Target, an anti-sigma factor antagonist from a Leptospiraceae bacterium (possibly a single domain of it): MKDEDLDFTTEERARHKVVKLKGKLILHNVEQFRKEFFELLDQDAKAVLFDLEDLKFVDSSGIGLLIQLQRKMAAAGRDIVLMNLNDHVRQLFQVSGLDRVFKITTEDDLPE

Starting binder, a nanobody: QVQLVETGGGLVQPGGSLRLSCAASGFSFDVILIGWARQVPGKGLEWVSYILVDVFIFYQDSVKGRFTISRDNAKSTVYLQMNSLKPEDTAVYYCATLFQARGSPEFTLSWGQGTQVTVSS

The site was a largely helical surface of the target with a hydrophobic patch formed by Ile63, Ile67, Leu92, Val95 and Leu98. Around it lay the target's Ser60, Gln68, Arg71, His88 and Ser96, and a loop carrying Phe57, Val58 and Asp59. The starting nanobody met this surface with all three CDRs and with its framework residue Trp47.

Residues are numbered sequentially along each chain, not by an antibody scheme. All structures and effects on binding described here came from a structure prediction model, and none was measured at the bench. Each trial made one replacement in the working design, the best nanobody up to that point, and was compared with it.

## Trial 1: Ser104Asp

Ser104Asp, in CDR3, gave a poorer predicted binder. The serine had only grazed target Phe57, and with aspartate the model could not place the nanobody confidently. A charge beside that aromatic ring may have been unfavorable, although so light a contact explains little. The starting sequence remained the working design.

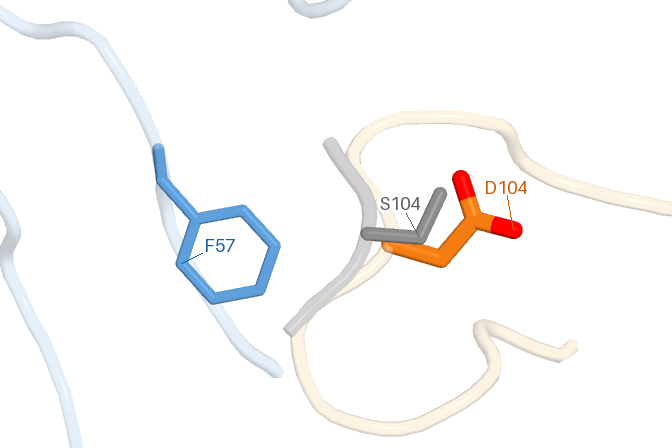
Ser104Asp beside target Phe57, with the old side chain in gray, the new one in orange and the target in blue. These views use one predicted model apiece and draw its polar contacts as dashes; the text follows the consensus of the predictions, so the two can differ.

## Trial 2: Phe56Asp

The CDR2 replacement Phe56Asp was strongly disfavored by the calculation and was dropped. The phenylalanine had rested against target Ile67 and Val101, whereas the variant had no reliable bound arrangement. These nonpolar side chains probably offered a carboxylate nothing to make up for the water it would have to shed.

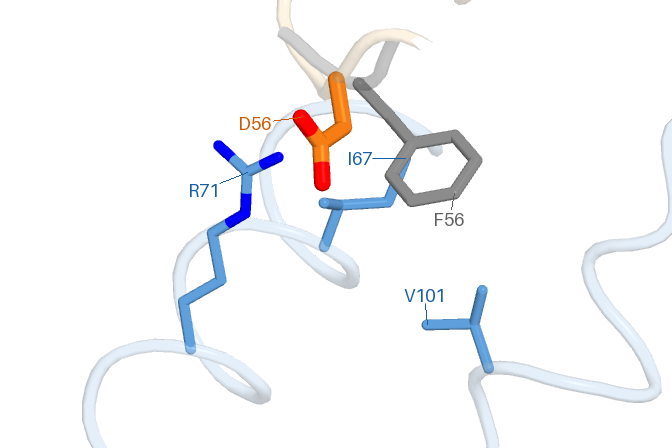
Phe56Asp, overlaid on the earlier design's pose, with target Ile67, Arg71 and Val101.

## Trial 3: Leu98Ile

With Leu98Ile in CDR3, the nanobody was predicted to bind more tightly. Both isomers lay against target Leu92, so the contacts did not explain the gain. Isoleucine branches closer to the backbone, which may have improved the fit while preserving the hydrophobic bulk. Ile98 was carried forward.

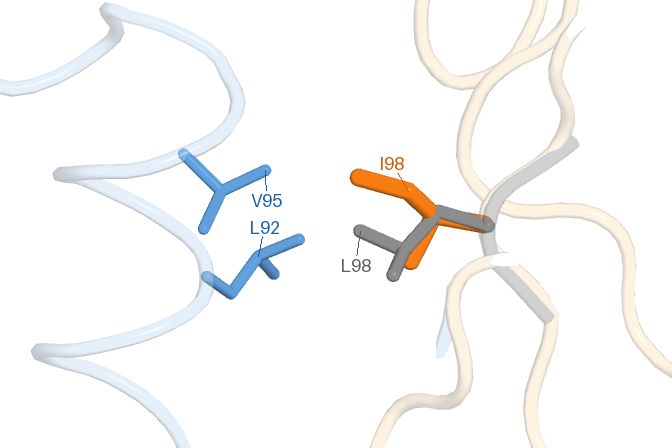
The binder's Leu98Ile with target Leu92 and Val95.

## Trial 4: Val53Ile

Val53Ile, in CDR2, made the nanobody less likely to bind, by the model. Isoleucine met the same target residues as valine had: Ser60, Ile63 and Gly64. The extra carbon found no new partner and may have crowded a close approach to the helix at Gly64. Valine was retained.

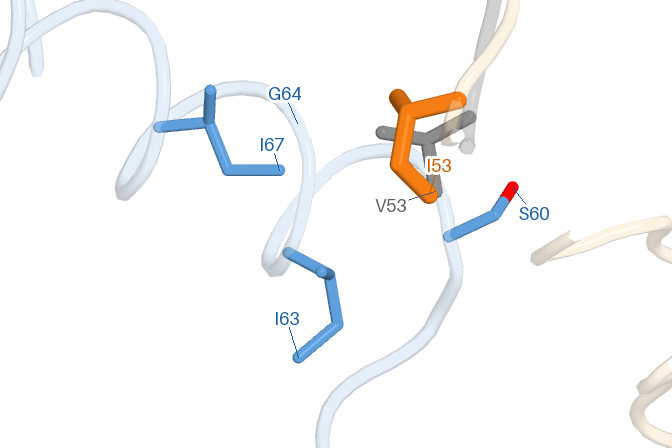
Val53Ile with target Ser60, Ile63, Gly64 and Ile67.

## Trial 5: Val53Pro

At the same position, Val53Pro produced a far poorer predicted binder and was discarded. Valine's fit against target Ser60, Ile63 and Gly64 gave way to an uncertain complex. Proline is close to valine in size, so the likelier cause was its ring, which restricts the backbone and could have distorted CDR2.

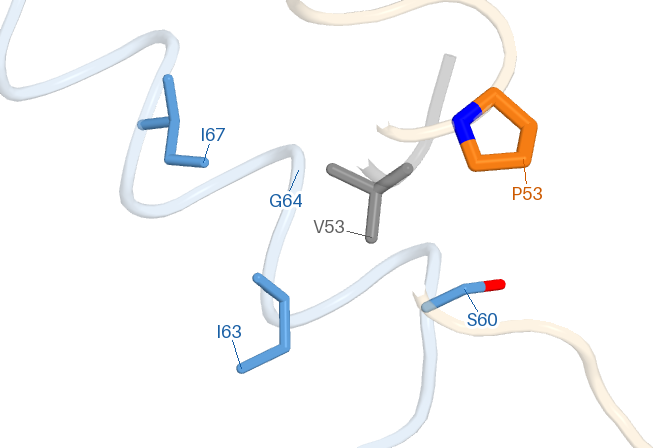
Val53Pro with target Ser60, Ile63, Gly64 and Ile67.

## Trial 6: Ser104Thr

The calculation favored Ser104Thr in CDR3. Like serine, threonine only brushed target Phe57, but elsewhere the binder's Ile98 gained a contact with target Val95. Threonine keeps a neutral hydroxyl and adds a methyl branch, so it may have acted indirectly by adjusting the loop. The working design now held Ile98 and Thr104.

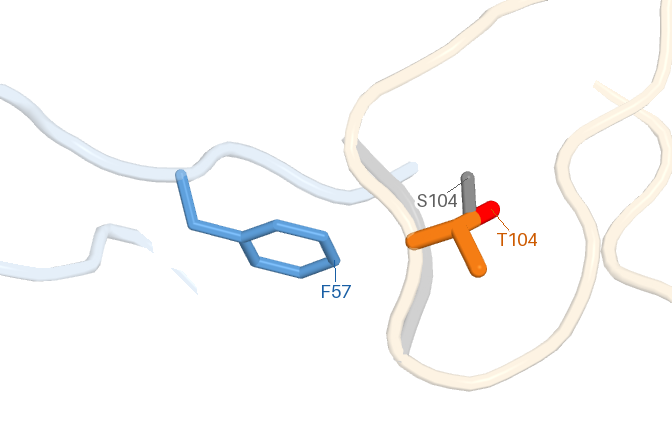
Ser104Thr beside target Phe57.

## Trial 7: Phe107Asn

The CDR3 variant Phe107Asn was predicted to bind much more weakly. The aromatic ring had sat among target Ile63, His88, Val89 and Leu92, bridging two helical stretches, and without it the model found no dependable placement. A small polar amide presumably could not fill this mostly hydrophobic space. Phe107 stayed.

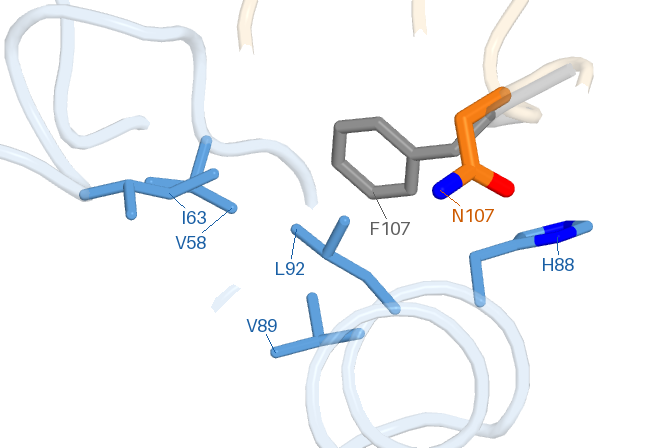
Phe107Asn, overlaid on the earlier design's pose, with target Val58, Ile63, His88, Val89 and Leu92.

## Trial 8: Leu52Pro

Leu52Pro, in CDR2, left the nanobody far less likely to bind, by the model, and was not kept. The leucine had covered target Ile67 and Leu98, while the variant's position on the target was uncertain. Proline both shortens the hydrophobic reach and constrains the backbone, and either effect could have been responsible.

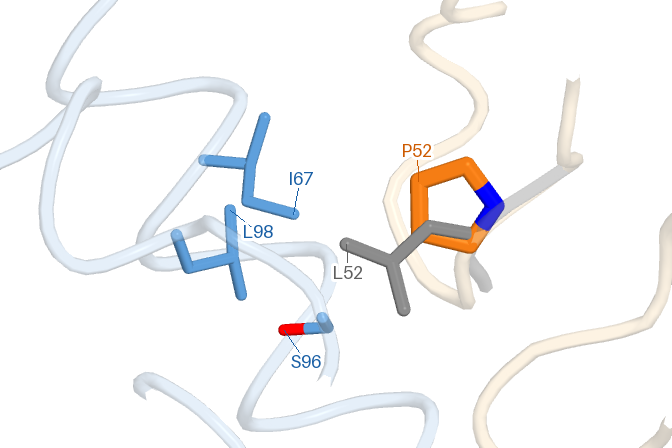
Leu52Pro, overlaid on the earlier design's pose, with target Ile67, Ser96 and Leu98.

## Trial 9: Gln100Phe

Gln100Phe, in CDR3, was heavily disfavored by the calculation. Glutamine had leaned on target Phe57 and formed a hydrogen bond to the backbone of target Val58. Phenylalanine touched target Phe57, Val58, Asp59 and Leu92 but could not make that bond.

Elsewhere, the binder's Ile98 reached target Ser96, and its Phe107 exchanged target Ile63 for Gln91. The binder also lost the backbone hydrogen bond from Val55 to target Arg71 and the contact of Pro105 with target His88. The ring's broader packing apparently did not repay the lost bonds and the rearrangement, and glutamine was retained.

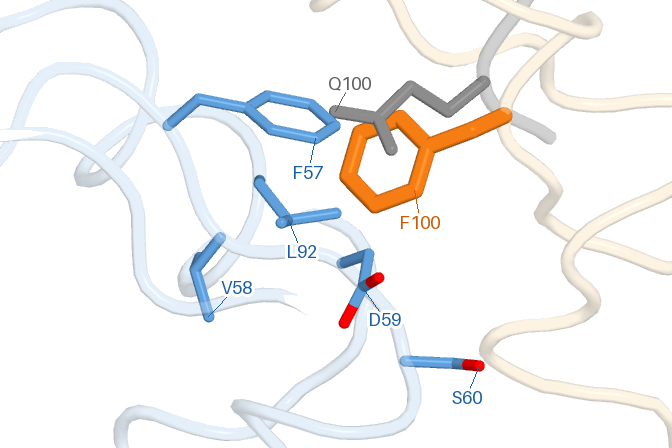
Gln100Phe with target Phe57, Val58, Asp59, Ser60 and Leu92.

## Trial 10: Ile98Val

Ile98Val, in CDR3, left predicted binding about the same. The shorter side chain only skimmed target Leu92 and Val95, against which isoleucine had nestled, while the binder's Leu52 picked up target Ser96. Valine shares isoleucine's branching next to the backbone, which the original leucine lacked, so shape may have mattered more than reach. The working design kept Ile98.

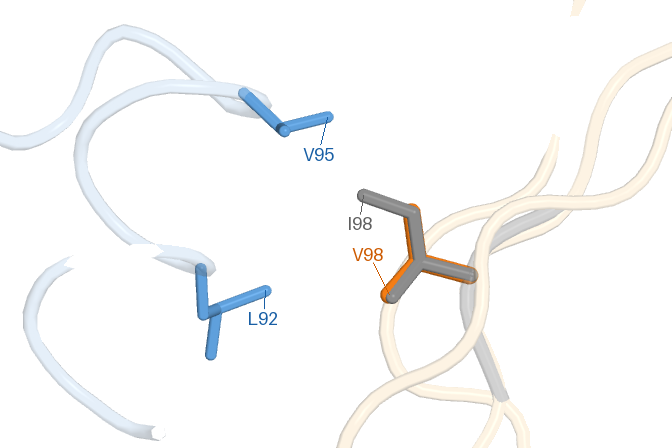
The binder's Ile98Val with target Leu92 and Val95.

## Trial 11: Ile32Pro

The CDR1 replacement Ile32Pro yielded a much poorer predicted binder and was set aside. Isoleucine had spanned target Ser60, Ile63 and Leu92, and no trustworthy complex emerged with proline. Lost packing on the hydrophobic patch was a plausible cause, perhaps compounded by a change in the loop's backbone.

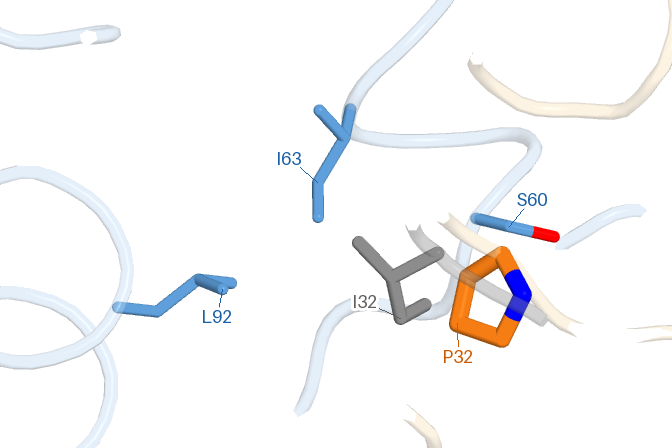
Ile32Pro with target Ser60, Ile63 and Leu92.

## Trial 12: Val55Gly

With Val55Gly in CDR2, the nanobody was about as likely to bind as before, by the model. Valine had contacted target Ile67 and Gln68, with a hydrogen bond from its backbone to target Arg71, whereas glycine made no consistent contact. The binder's Asp30 also lost its hydrogen bonds to target Ser60, and its Val53 left target Ile63.

In return, the binder's Trp47 and Ile98 both settled against target Ser96. These gains may have offset the losses, or the lost contacts may have contributed little. Val55 remained in the working design.

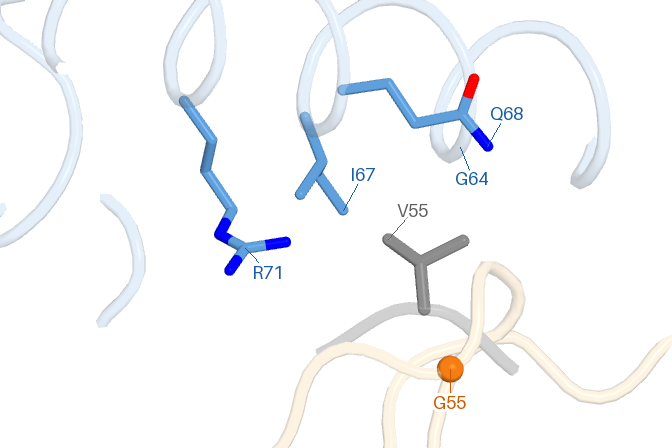
Val55Gly with target Gly64, Ile67, Gln68 and Arg71.

## Trial 13: Phe56Leu

Phe56Leu, in CDR2, gave a better predicted binder. In the working design the ring had lain against target Ile67, whereas leucine made only glancing contact with target Arg71 and Val101. The binder's Leu52 meanwhile gained target Ser96. A smaller side chain that, unlike aspartate, stayed nonpolar may have let CDR2 seat more comfortably. Leu56 was carried forward alongside Ile98 and Thr104.

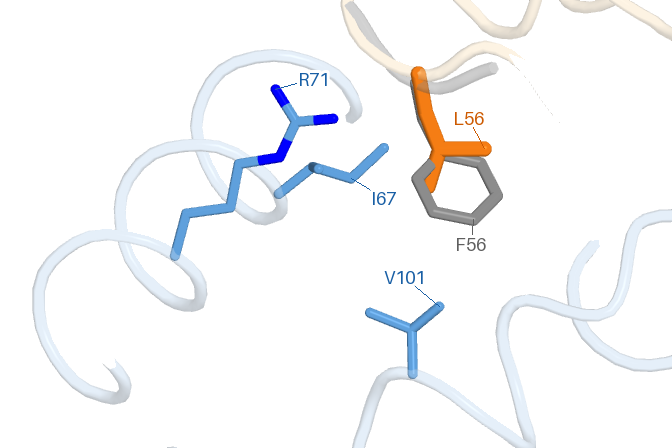
Phe56Leu with target Ile67, Arg71 and Val101.

## Trial 14: Tyr50His

The CDR2 variant Tyr50His was predicted to bind far more weakly. Histidine preserved tyrosine's hydrogen bond to the backbone of target Ser96, and the only contact lost was between the binder's Val55 and target Gln68. This did not account for so large an effect, though the bigger ring may have supported neighboring binder residues. Tyrosine was kept.

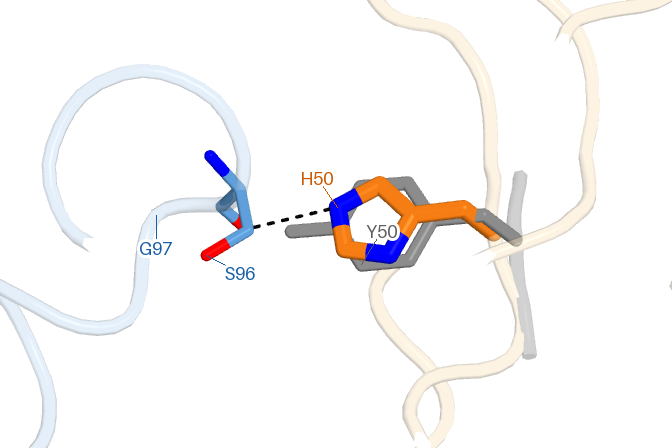
Tyr50His with target Ser96 and Gly97.

## Trial 15: Ile32Asn

The calculation strongly disfavored Ile32Asn in CDR1. Isoleucine had fitted against target Ser60, Ile63 and Leu92, but the variant could not be positioned with confidence and was dropped. Asparagine is of roughly similar size and lacks proline's ring, which suggested that nonpolar packing itself mattered here.

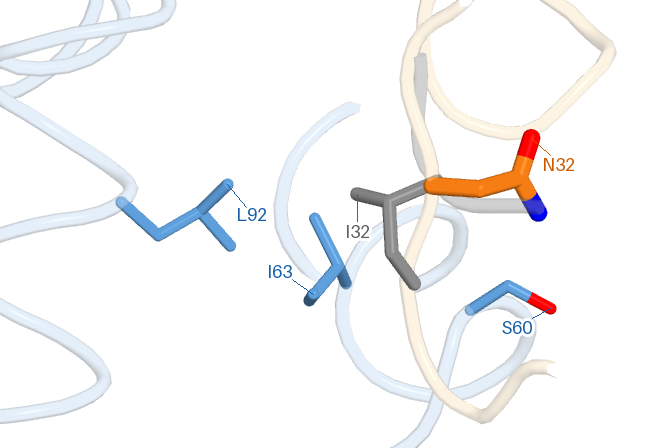
Ile32Asn, overlaid on the earlier design's pose, with target Ser60, Ile63 and Leu92.

## Trial 16: Gln100Leu

By the model, Gln100Leu in CDR3 made binding much less likely. Leucine gave up glutamine's contact with target Phe57 and its hydrogen bond to the Val58 backbone, and scarcely reached target Val58 and Asp59. The binder's Leu56 closed on target Arg71, and its Phe107 left target Ile63 while gaining Gln91 and Val95. The binder's Ile98 and Glu106 lost target Leu92 and His88, respectively.

Both nonpolar replacements at position 100 thus removed the same hydrogen bond and disturbed other CDR3 contacts, suggesting that glutamine anchored the loop. It was retained.

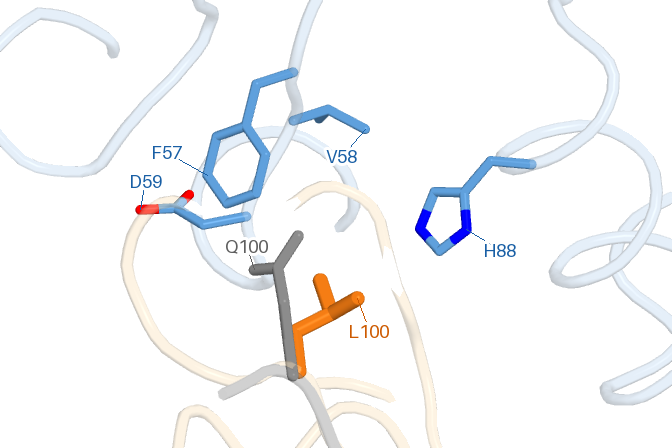
Gln100Leu with target Phe57, Val58, Asp59 and His88.

## Trial 17: Ile32Trp

Ile32Trp, in CDR1, resulted in a far poorer predicted binder and was not adopted. In place of isoleucine's contacts with target Ser60, Ile63 and Leu92, the model offered no well-defined binding mode. Tryptophan is hydrophobic but was probably too bulky, which with the proline and asparagine results pointed to a need for both nonpolar character and a matching shape.

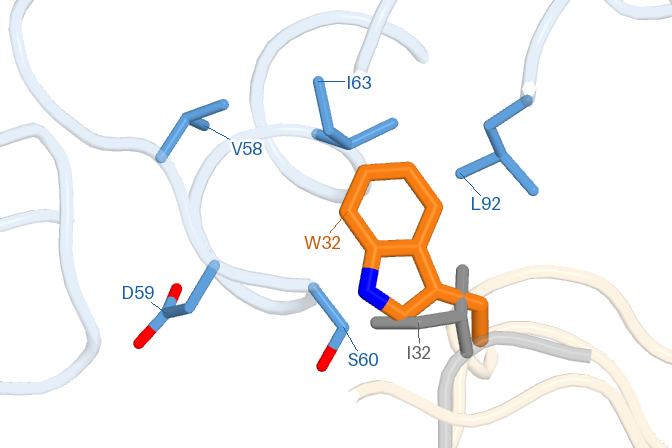
Ile32Trp with target Val58, Asp59, Ser60, Ile63 and Leu92.

## The final design

The best design overall came from trial 13 and combined Phe56Leu, Leu98Ile and Ser104Thr. It was a far better predicted binder than the starting nanobody, and its interface was modelled with confidence.

Final sequence: QVQLVETGGGLVQPGGSLRLSCAASGFSFDVILIGWARQVPGKGLEWVSYILVDVLIFYQDSVKGRFTISRDNAKSTVYLQMNSLKPEDTAVYYCATIFQARGTPEFTLSWGQGTQVTVSS

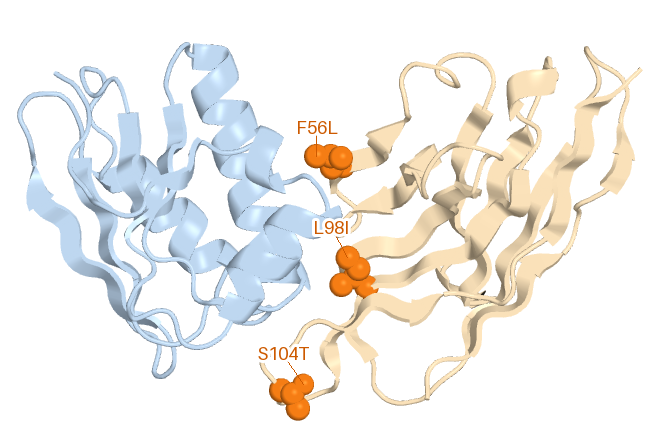
The final complex, with the target in pale blue, the binder in pale orange and the side chains that differ from the start as orange spheres.

## What the predictions favor against this target

The predictions favored a binder that covered the target's hydrophobic patch with closely fitted nonpolar side chains. In this nanobody these were Ile32 against target Ile63 and Leu92, Leu52 against target Ile67 and Leu98, a compact Val53 over target Gly64, and an aromatic Phe107 among target Ile63, His88, Val89 and Leu92. They also favored the binder's Gln100 and Tyr50, hydrogen bonded to the target backbone at Val58 and Ser96, although the bond alone was not sufficient at position 50.

The predicted gains came from conservative replacements around these binder residues: leucine at 56, threonine at 104 and isoleucine at 98, where valine did about as well. Position 55 tolerated the loss of its side chain. The changes to avoid in the binder, according to the model, were proline at 32, 52 or 53, aspartate at 56 or 104, asparagine at 32 or 107, added bulk at 32 or 53, histidine at 50, and a nonpolar residue in place of Gln100.